# Nanobody design against a Thermoactinomyces YlbF family regulator

Target, the YlbF family regulator (possibly a single domain): MVNPYDHAHQLARSIRASQQYLEVKEAKRKLEENPKFREMLDKFTEKRLQMQTLYLQGKQPSPEQSEEMEKLSTAIQGVPAITAYLQAEERLIFLLQDLQRIIMEPVEDIFGKEMK

Starting nanobody, numbered sequentially rather than by an antibody scheme: EVQLVESGGGLVEAGGSLRLSCVASGLTFSLMSMAWFRQVPGQEREFVSHINVLSKLKYYADSVKGRFTISRDNAKNAMYLQMNELKPDDTAVYYCAADLGLYIRQDRPEKYAFWGQGTQVTVSS

Predicted structure:
Amino acid sequence: MVNPYDHAHQLARSIRASQQYLEVKEAKRKLEENPKFREMLDKFTEKRLQMQTLYLQGKQPSPEQSEEMEKLSTAIQGVPAITAYLQAEERLIFLLQDLQRIIMEPVEDIFGKEMK
Amino acid sequence: EVQLVESGGGLVEAGGSLRLSCVASGLTFSLMSMAWFRQVPGQEREFVSHINVLSKLKYYADSVKGRFTISRDNAKNAMYLQMNELKPDDTAVYYCAADLGLYIRQDRPEKYAFWGQGTQVTVSS
Repeated sequence: MVNPYDHAHQLARSIRASQQYLEVKEAKRKLEENPKFREMLDKFTEKRLQMQTLYLQGKQPSPEQSEEMEKLSTAIQGVPAITAYLQAEERLIFLLQDLQRIIMEPVEDIFGKEMK
Repeated sequence: EVQLVESGGGLVEAGGSLRLSCVASGLTFSLMSMAWFRQVPGQEREFVSHINVLSKLKYYADSVKGRFTISRDNAKNAMYLQMNELKPDDTAVYYCAADLGLYIRQDRPEKYAFWGQGTQVTVSS
């Protein structure tokens, strides 16, 4: 009888050896060599969450908030270490999402595709 | 008020091309990830393409890969879908979608907060 936990451990080893994982690990190391870059990314993330909350409340950001976010976005996109990290992170996240979809596919015939 | 407005749909013969546009207002467009979905009556919305706002990575459904190209122009607050080698199976209402989320799973329509009203694409044989 096949043990899914044994295969899950094999999958975890494969993830650690993947190009996506290794690229995030290296890009994170380079990003952290300059604490200012990590601070910029953290600030951008915080402000982005604030804007998301406004939109969910049916509100729009003020012109001042929008200008601040545009300046932060421009600054972030001008830093190669940050953009490389964001690209690497996205690729890893999508790999993990693809794997999750594959793992869930066998039970969709029981629960349907809309069980989420 | 956020508005997404699609245009560029129409009737085209199989093998032809169309270019869809999605113009945004009331959004900080340069901060949004954008996607195209399509829907045939009686079916769920089907993922077509996605472009991430920061990474600029592009994603395509297997059924359109190699034929469709997504792009964006932040200066014009616009996203585009270039559709080449159109097939009758591409007939659908095409919707643009947007969200502020950084890493939206591209094939999940429920993850997008903002939607356009749609533009009809009809591909005749």

All structures and binding outcomes here are computed predictions, and none comes from an experiment.

## 1. G26→Q/Y103→N

Relative to the template (the best design so far, here the starting nanobody), G26→Q/Y103→N seems to leave predicted complex formation unaffected. In CDR3, Y103 hydrogen-bonds to target E89 and packs against E89, E90 and I93, whereas asparagine only grazes I93. CDR1 position 26 is peripheral with either residue. The contacts do not explain why losing the tyrosine costs so little, and the template stays.

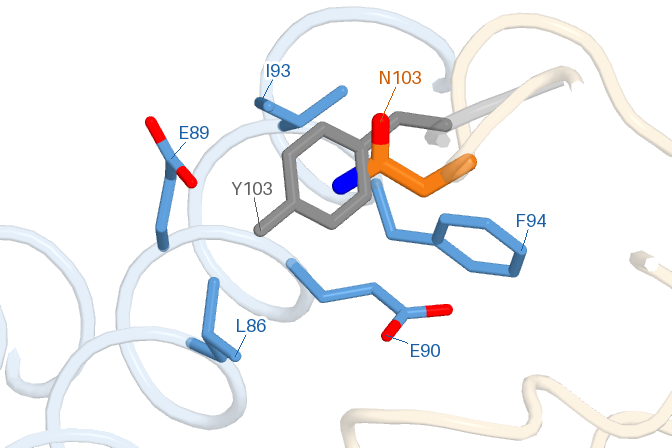
Y103→N, with the old side chain gray, the new one orange, and target L86, E89, E90, I93 and F94 blue. Only one of the repeated predictions is pictured each time, with dashes for its possible hydrogen bonds; a bond that most other predictions lack is treated as absent in the text.

## 2. I104→F/F114→A

I104→F/F114→A leaves predicted affinity about as it is. Both positions are in CDR3. I104 only brushes target F94, while phenylalanine packs on target I93 and Q97 and makes a backbone hydrogen bond to Q97, as binder R105 now does. Meanwhile, alanine gives up the F114 contact with target Y55, and binder L100 leaves target M51. Gains and losses may cancel, and neither substitution is kept.

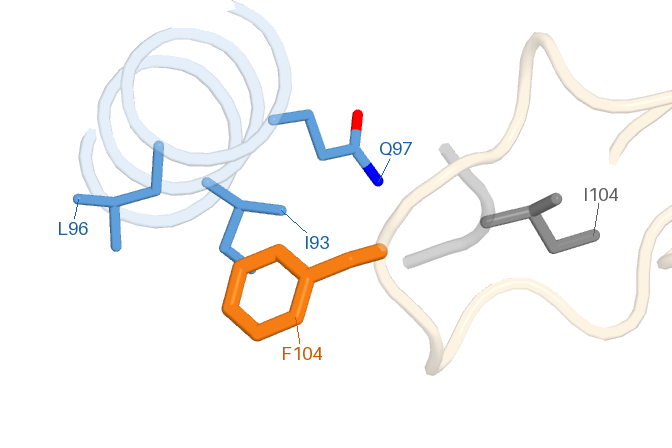
I104→F near target I93, L96 and Q97, with the old binder laid onto the new pose.

## 3. L100→W/D107→N

With L100→W/D107→N, the nanobody likely ranks below the template in predicted binding. In CDR3, L100 rests against target M51, Q52 and Y55, with its backbone hydrogen-bonded to target R48; D107 hardly reaches target R101. The variant has no reliable pose and is dropped. Tryptophan may fit the leucine's site poorly, although the two substitutions cannot be separated.

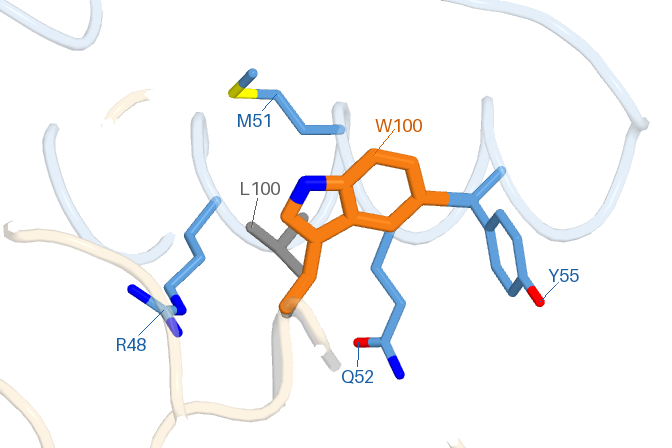
L100→W among target R48, M51, Q52 and Y55.

## 4. S55→K/R105→I

Swap in S55→K/R105→I and the nanobody is predicted to bind more weakly. CDR2 residue S55 hydrogen-bonds to target E90 and, through its backbone, to Q87. CDR3 residue R105 packs on target Q97, close to the like charge of R101. No dependable pose emerges, but lysine may be too long for the serine's hydrogen bond, and any relief of repulsion at 105 appears insufficient. The template stands.

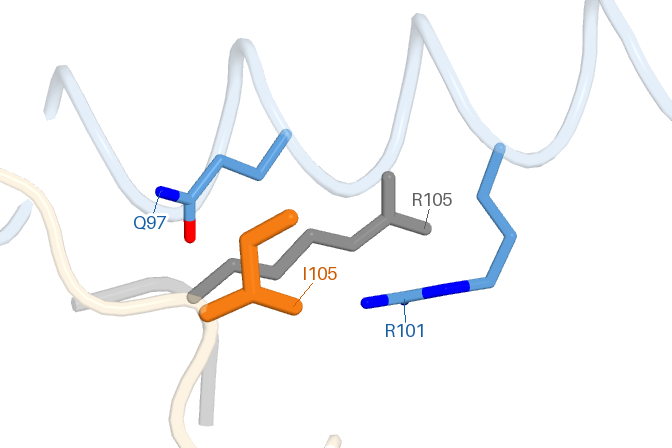
R105→I beside target Q97 and R101.

## 5. L54→I/S55→T

Against the target, the L54→I/S55→T variant is predicted to perform better than the template. At CDR2 position 54, isoleucine keeps the packing on target F44 and Q77 but releases L86. Threonine at 55 picks up L86 while preserving the hydrogen bonds to target Q87 and E90. Its extra methyl plausibly adds nonpolar contact without sacrificing the hydroxyl. Both substitutions enter the template.

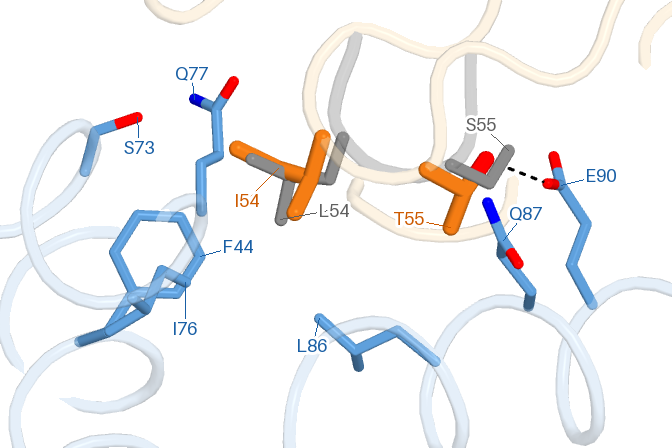
L54→I/S55→T with target F44, Q77, L86, Q87 and E90.

## 6. N52→D/L100→K/Y103→V

The N52→D/L100→K/Y103→V variant looks like a large step backward in predicted binding. N52 in CDR2 hydrogen-bonds to target E90, so aspartate would bring two negative charges together. Lysine at 100 would put a positive charge on a largely nonpolar patch near target R48. Y103 has no stable contact in this template. Without a credible pose these remain inferences, and the variant is discarded.

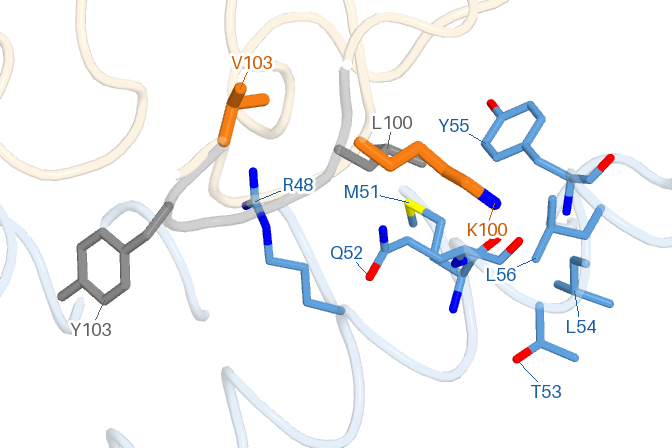
L100→K/Y103→V laid onto the earlier design's pose, with target R48, M51, Q52 and Y55.

## 7. V53→L/K56→R

Relative to the template, V53→L/K56→R seems to favor complex formation in the prediction. In CDR2, K56 only skims target Q77, while arginine, with its broader hydrogen-bonding head, bonds to it. Position 53 remains marginal.

CDR1 also engages further: the G26 backbone hydrogen-bonds to target Y55, L27 packs on the same tyrosine, and S30 bonds to target S73. Binder I54 loses target Q77 and binder R105 loses Q97. The benefit may come partly from reseating the whole nanobody, and both substitutions are carried forward.

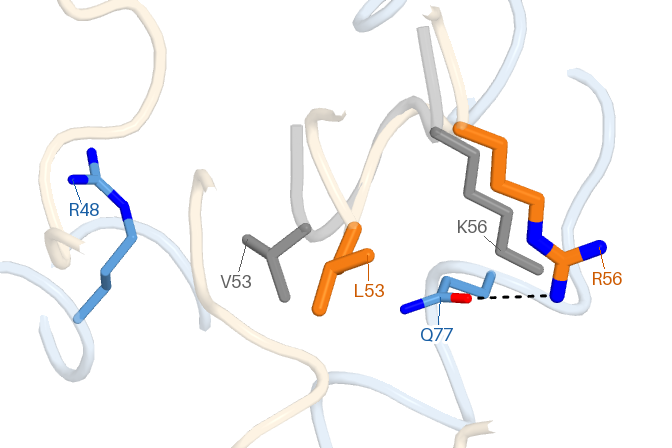
V53→L/K56→R near target R48 and Q77.

## 8. L53→I/T55→S/F114→L

L53→I/T55→S/F114→L sharply weakens predicted affinity. Position 53 still hardly meets the target, and serine at 55 keeps its hydrogen bonds, losing only the packing on target E90. The larger change is at target Y55, which loses binder V2, G26, L27 and residue 114. New contacts from L27 to target S66 and I54 to target Q77 apparently do not compensate. Since F114→A is tolerated in variant 2, losing that ring alone is an unlikely explanation. The template is retained.

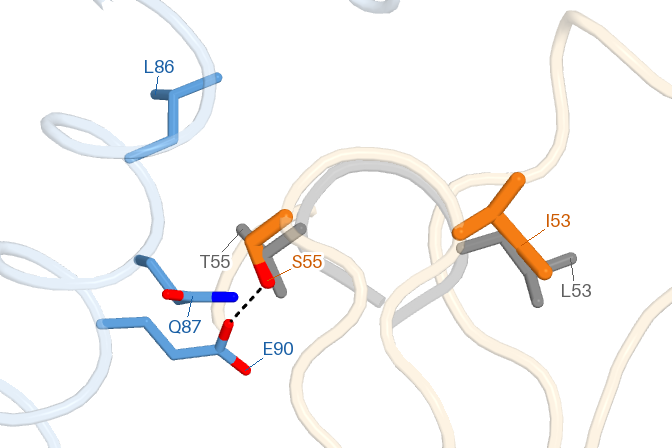
L53→I/T55→S, with target L86, Q87 and E90 drawn.

## 9. L53→T/T55→S/L57→S

With L53→T/T55→S/L57→S, the nanobody likely ranks far below the template in predicted binding. In CDR2, L57 lies across target Q87, E90 and R91, and serine trades that packing for a hydrogen bond to E90. S55 no longer packs on target L86 or E90, while T53 stays marginal. Binder V2 and G26 again leave target Y55, and S30 leaves target S73. Small polar residues seem to cover this helix poorly, and none is kept.

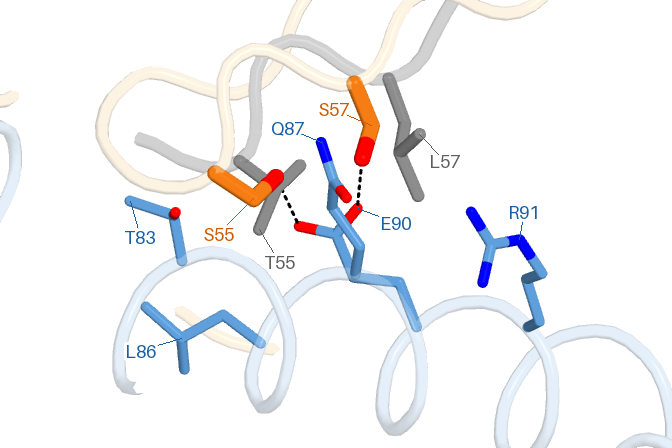
T55→S/L57→S against target L86, Q87, E90 and R91.

## 10. L53→V/L100→T/Q106→S

Swap in L53→V/L100→T/Q106→S and the predicted result is a much weaker binder. In CDR3, threonine at 100 loses the backbone bond to target R48 and the packing on Q52 and Y55, and serine at 106 loses target F94. Binder L31 and Y103 gain some packing, but the variant is rejected.

As in variants 8 and 9, replacing L53 coincides with V2 and G26 leaving target Y55. L53 may support the pose indirectly, though no variant isolates it.

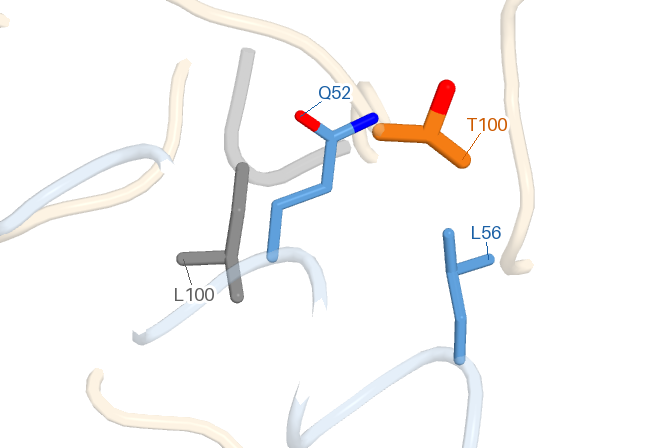
L100→T near target Q52 and L56, with the old binder laid onto the new pose.

## 11. K58→T/L102→M/Q106→I

Against the target, K58→T/L102→M/Q106→I is predicted to outperform the template. In CDR3, methionine at 102 keeps the leucine's packing on target R48 and also reaches L86, as suits a longer, flexible side chain. Isoleucine at 106 keeps the contact with target F94 and plausibly offers that ring a better nonpolar partner than glutamine. Binder R105 regains target Q97, while CDR2 position 58 makes no lasting contact either way. All three join the template, their separate contributions unresolved.

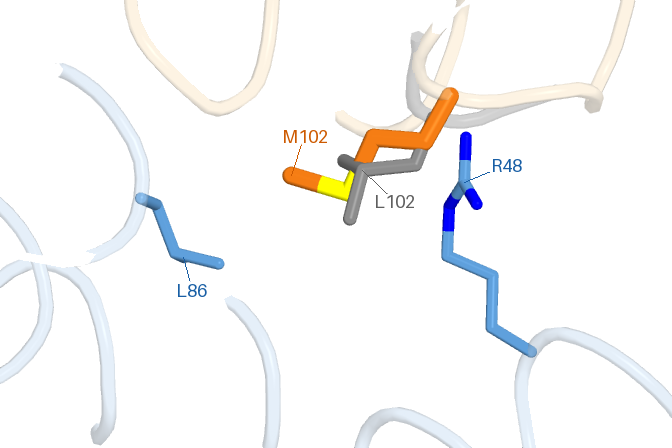
L102→M with target R48 and L86.

## 12. T28→R/L100→F/G101→L

The T28→R/L100→F/G101→L variant looks like a major setback for predicted binding. Arginine at CDR1 position 28 turns packing on target E70 into a salt bridge. However, F100 and L101 both lose their backbone hydrogen bonds to target R48, and F100 misses target Y55, although both touch Q52. Binder L31, I54 and Y103 lose contacts too. The added bulk probably displaces CDR3 from R48, outweighing the salt bridge, and the template is unchanged.

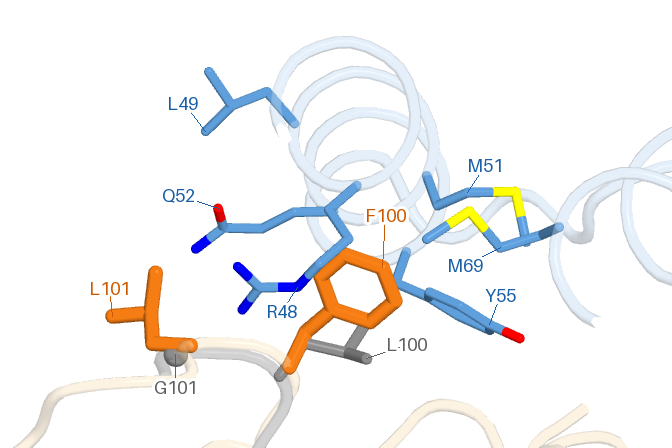
L100→F/G101→L among target R48, M51, Q52 and Y55.

## 13. G26→S/Y103→R

Relative to the template, G26→S/Y103→R seems to disfavor predicted complex formation. Y103 here packs on target E89, E90 and I93 and hydrogen-bonds to E89, the L86 backbone and, through its own backbone, Q97. Arginine forms a salt bridge with E89 but gives up the other residues. S26 loses the backbone bond to target Y55, and binder E44 approaches the like charge of target E114.

Both substituted positions tolerate change in variant 1, where they make fewer contacts, so their importance may depend on the template. Neither substitution is adopted.

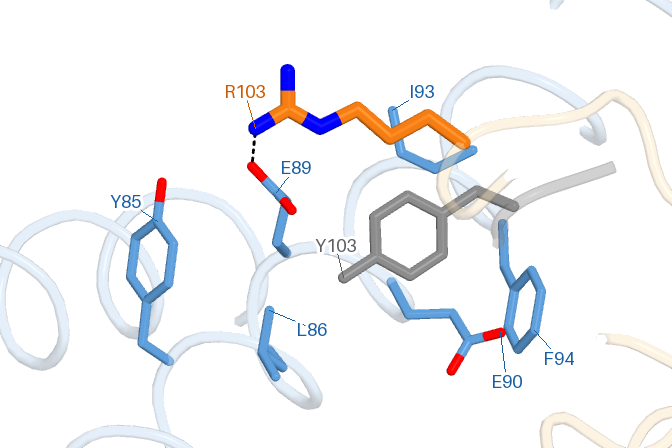
Y103→R with target L86, E89, E90 and I93.

## 14. S30→K/L31→M/T55→L

S30→K/L31→M/T55→L greatly reduces predicted affinity. In CDR1, S30 hydrogen-bonds to target E70 and S73, and L31 packs on target F44 and M69. The variant cannot be placed with confidence and is set aside. It removes short hydroxyl-bearing side chains at both 30 and 55, which plausibly disrupts close polar contacts with target E70, S73 and E90. The effect of methionine is unknown.

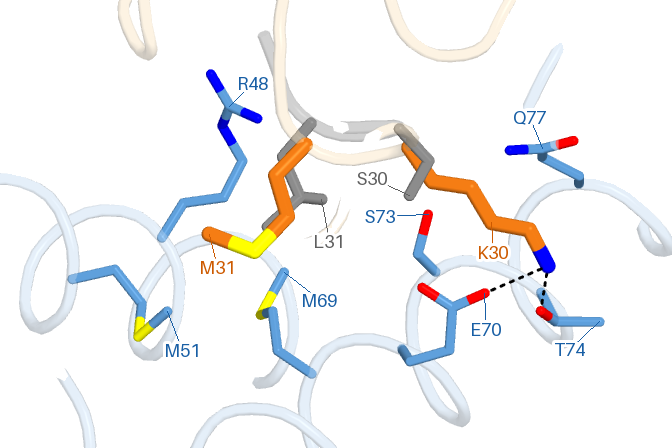
S30→K/L31→M near target M69, E70 and S73.

## 15. I54→S/L57→F/Y103→S

With I54→S/L57→F/Y103→S, predicted binding falls far below that of the template. I54 packs on target F44 and R48, and serine would cover little of that surface or of the Y103 site around target E89 and I93. Phenylalanine at 57 may also crowd target Q87, E90 and R91. With no trustworthy pose to distinguish these possibilities, the template stays.

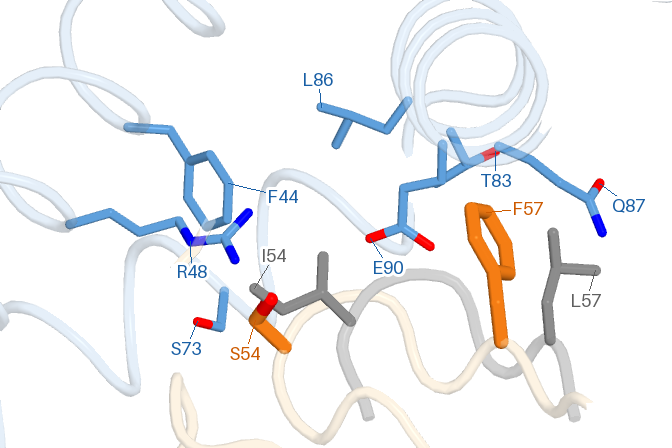
I54→S/L57→F with target F44, R48, Q87 and E90.

## 16. L57→E/Y59→L

Swap in L57→E/Y59→L and the nanobody is expected to bind far more weakly. Glutamate forms a salt bridge with target R91 but stops packing on E90, whose charge may repel it. Leucine at CDR2 position 59 loses the tyrosine's contacts with target E90 and F94. Binder T55 also loses packing on E90, and I54 leaves target R48. Covering E90 appears to matter more than pairing with R91, and the variant is dropped.

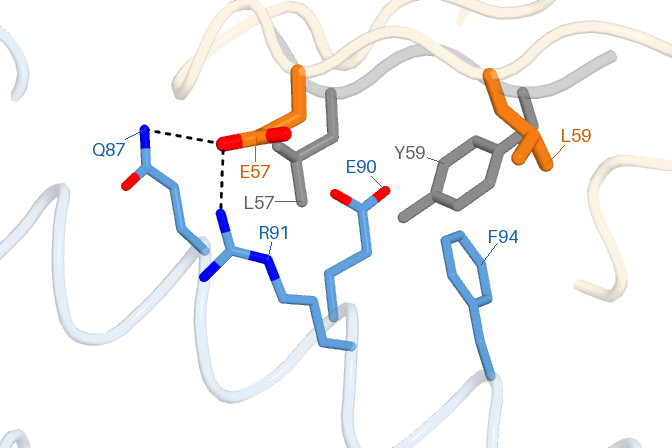
L57→E/Y59→L facing target Q87, E90, R91 and F94.

## 17. I104→L/R105→K/F114→W

Against the target, I104→L/R105→K/F114→W is predicted to perform on par with the template. Position 104 stays peripheral, and tryptophan packs on target Y55 as phenylalanine does. Lysine at 105 loosens the contact with target Q97 but avoids the close approach to R101, and binder Y103 loses its bond to the target L86 backbone. These conservative substitutions seem to balance out and are not kept.

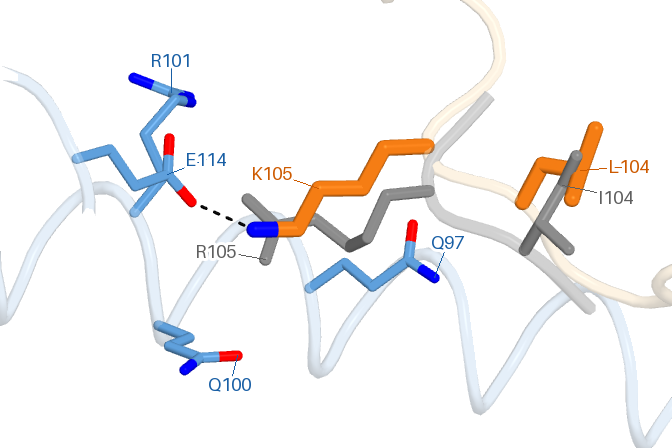
I104→L/R105→K near target Q97, Q100 and R101.

## 18. I104→F/R105→S

The I104→F/R105→S variant looks like a step backward in predicted binding. Both new residues only graze target Q97, so F104 does not reproduce its packing from variant 2. Binder I54, T55 and M102 lose packing on target R48, E90 and L86, respectively. Together with variants 4 and 17, this suggests that position 105 prefers a long, basic side chain despite nearby target R101. The template is retained.

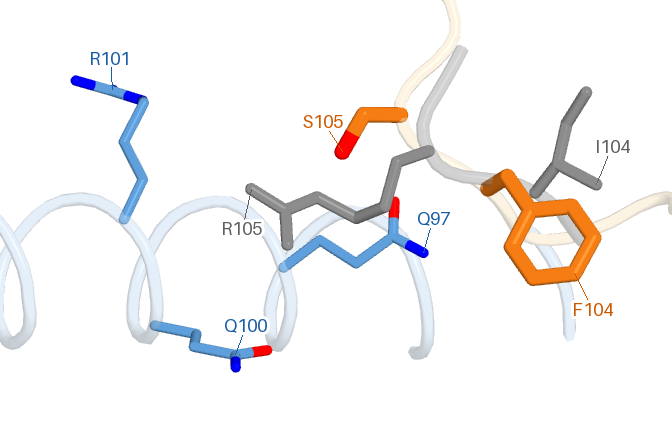
I104→F/R105→S beside target Q97, Q100 and R101.

## The resulting design

The best design is variant 11, carrying V53→L/L54→I/S55→T/K56→R/K58→T/L102→M/Q106→I. Its predicted binding is far better than that of the starting nanobody, with moderate confidence in the modelled interface.

Final sequence: EVQLVESGGGLVEAGGSLRLSCVASGLTFSLMSMAWFRQVPGQEREFVSHINLITRLTYYADSVKGRFTISRDNAKNAMYLQMNELKPDDTAVYYCAADLGMYIRIDRPEKYAFWGQGTQVTVSS

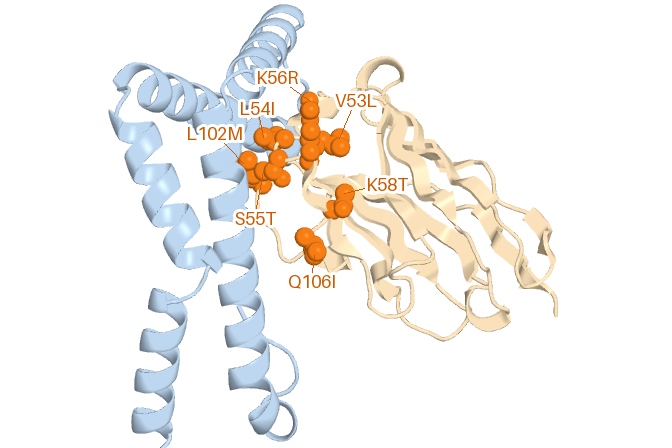
The final complex, with the target pale blue, the binder pale orange, and side chains that differ from the start as orange spheres.

## What the target wants from a binder

The predictions favor close packing on the target's helices, secured by short hydrogen bonds. Every variant combines substitutions, so individual preferences remain inferences.

Around target F44, R48, M51 and Y55, they favor medium-sized nonpolar residues at binder L31, I54, L100 and M102. L100 and G101 present their backbones to R48, and every variant replacing L100 fares worse. Binder V2, G26, L27 and F114 gather around target Y55, with position 114 tolerating alanine or tryptophan.

Around target L86 to F94, the favored arrangement has binder N52 and T55 hydrogen-bonding to E90, with L57, Y59, Y103 and I106 covering the helix. Elsewhere, a small hydroxyl at binder 30 suits target E70 and S73, arginine at 56 suits target Q77, and arginine or lysine serves at 105. Binder L53 appears worth keeping despite its slight direct contact.

The predictions argue against bulk at binder 100 and 101, acidic residues beside target E90, and shrinking the packing side chains of CDR2. They also discourage trading packing for charge pairs: the variants that gain salt bridges to target E70, E89 or R91 all lose other contacts and are predicted to bind more weakly.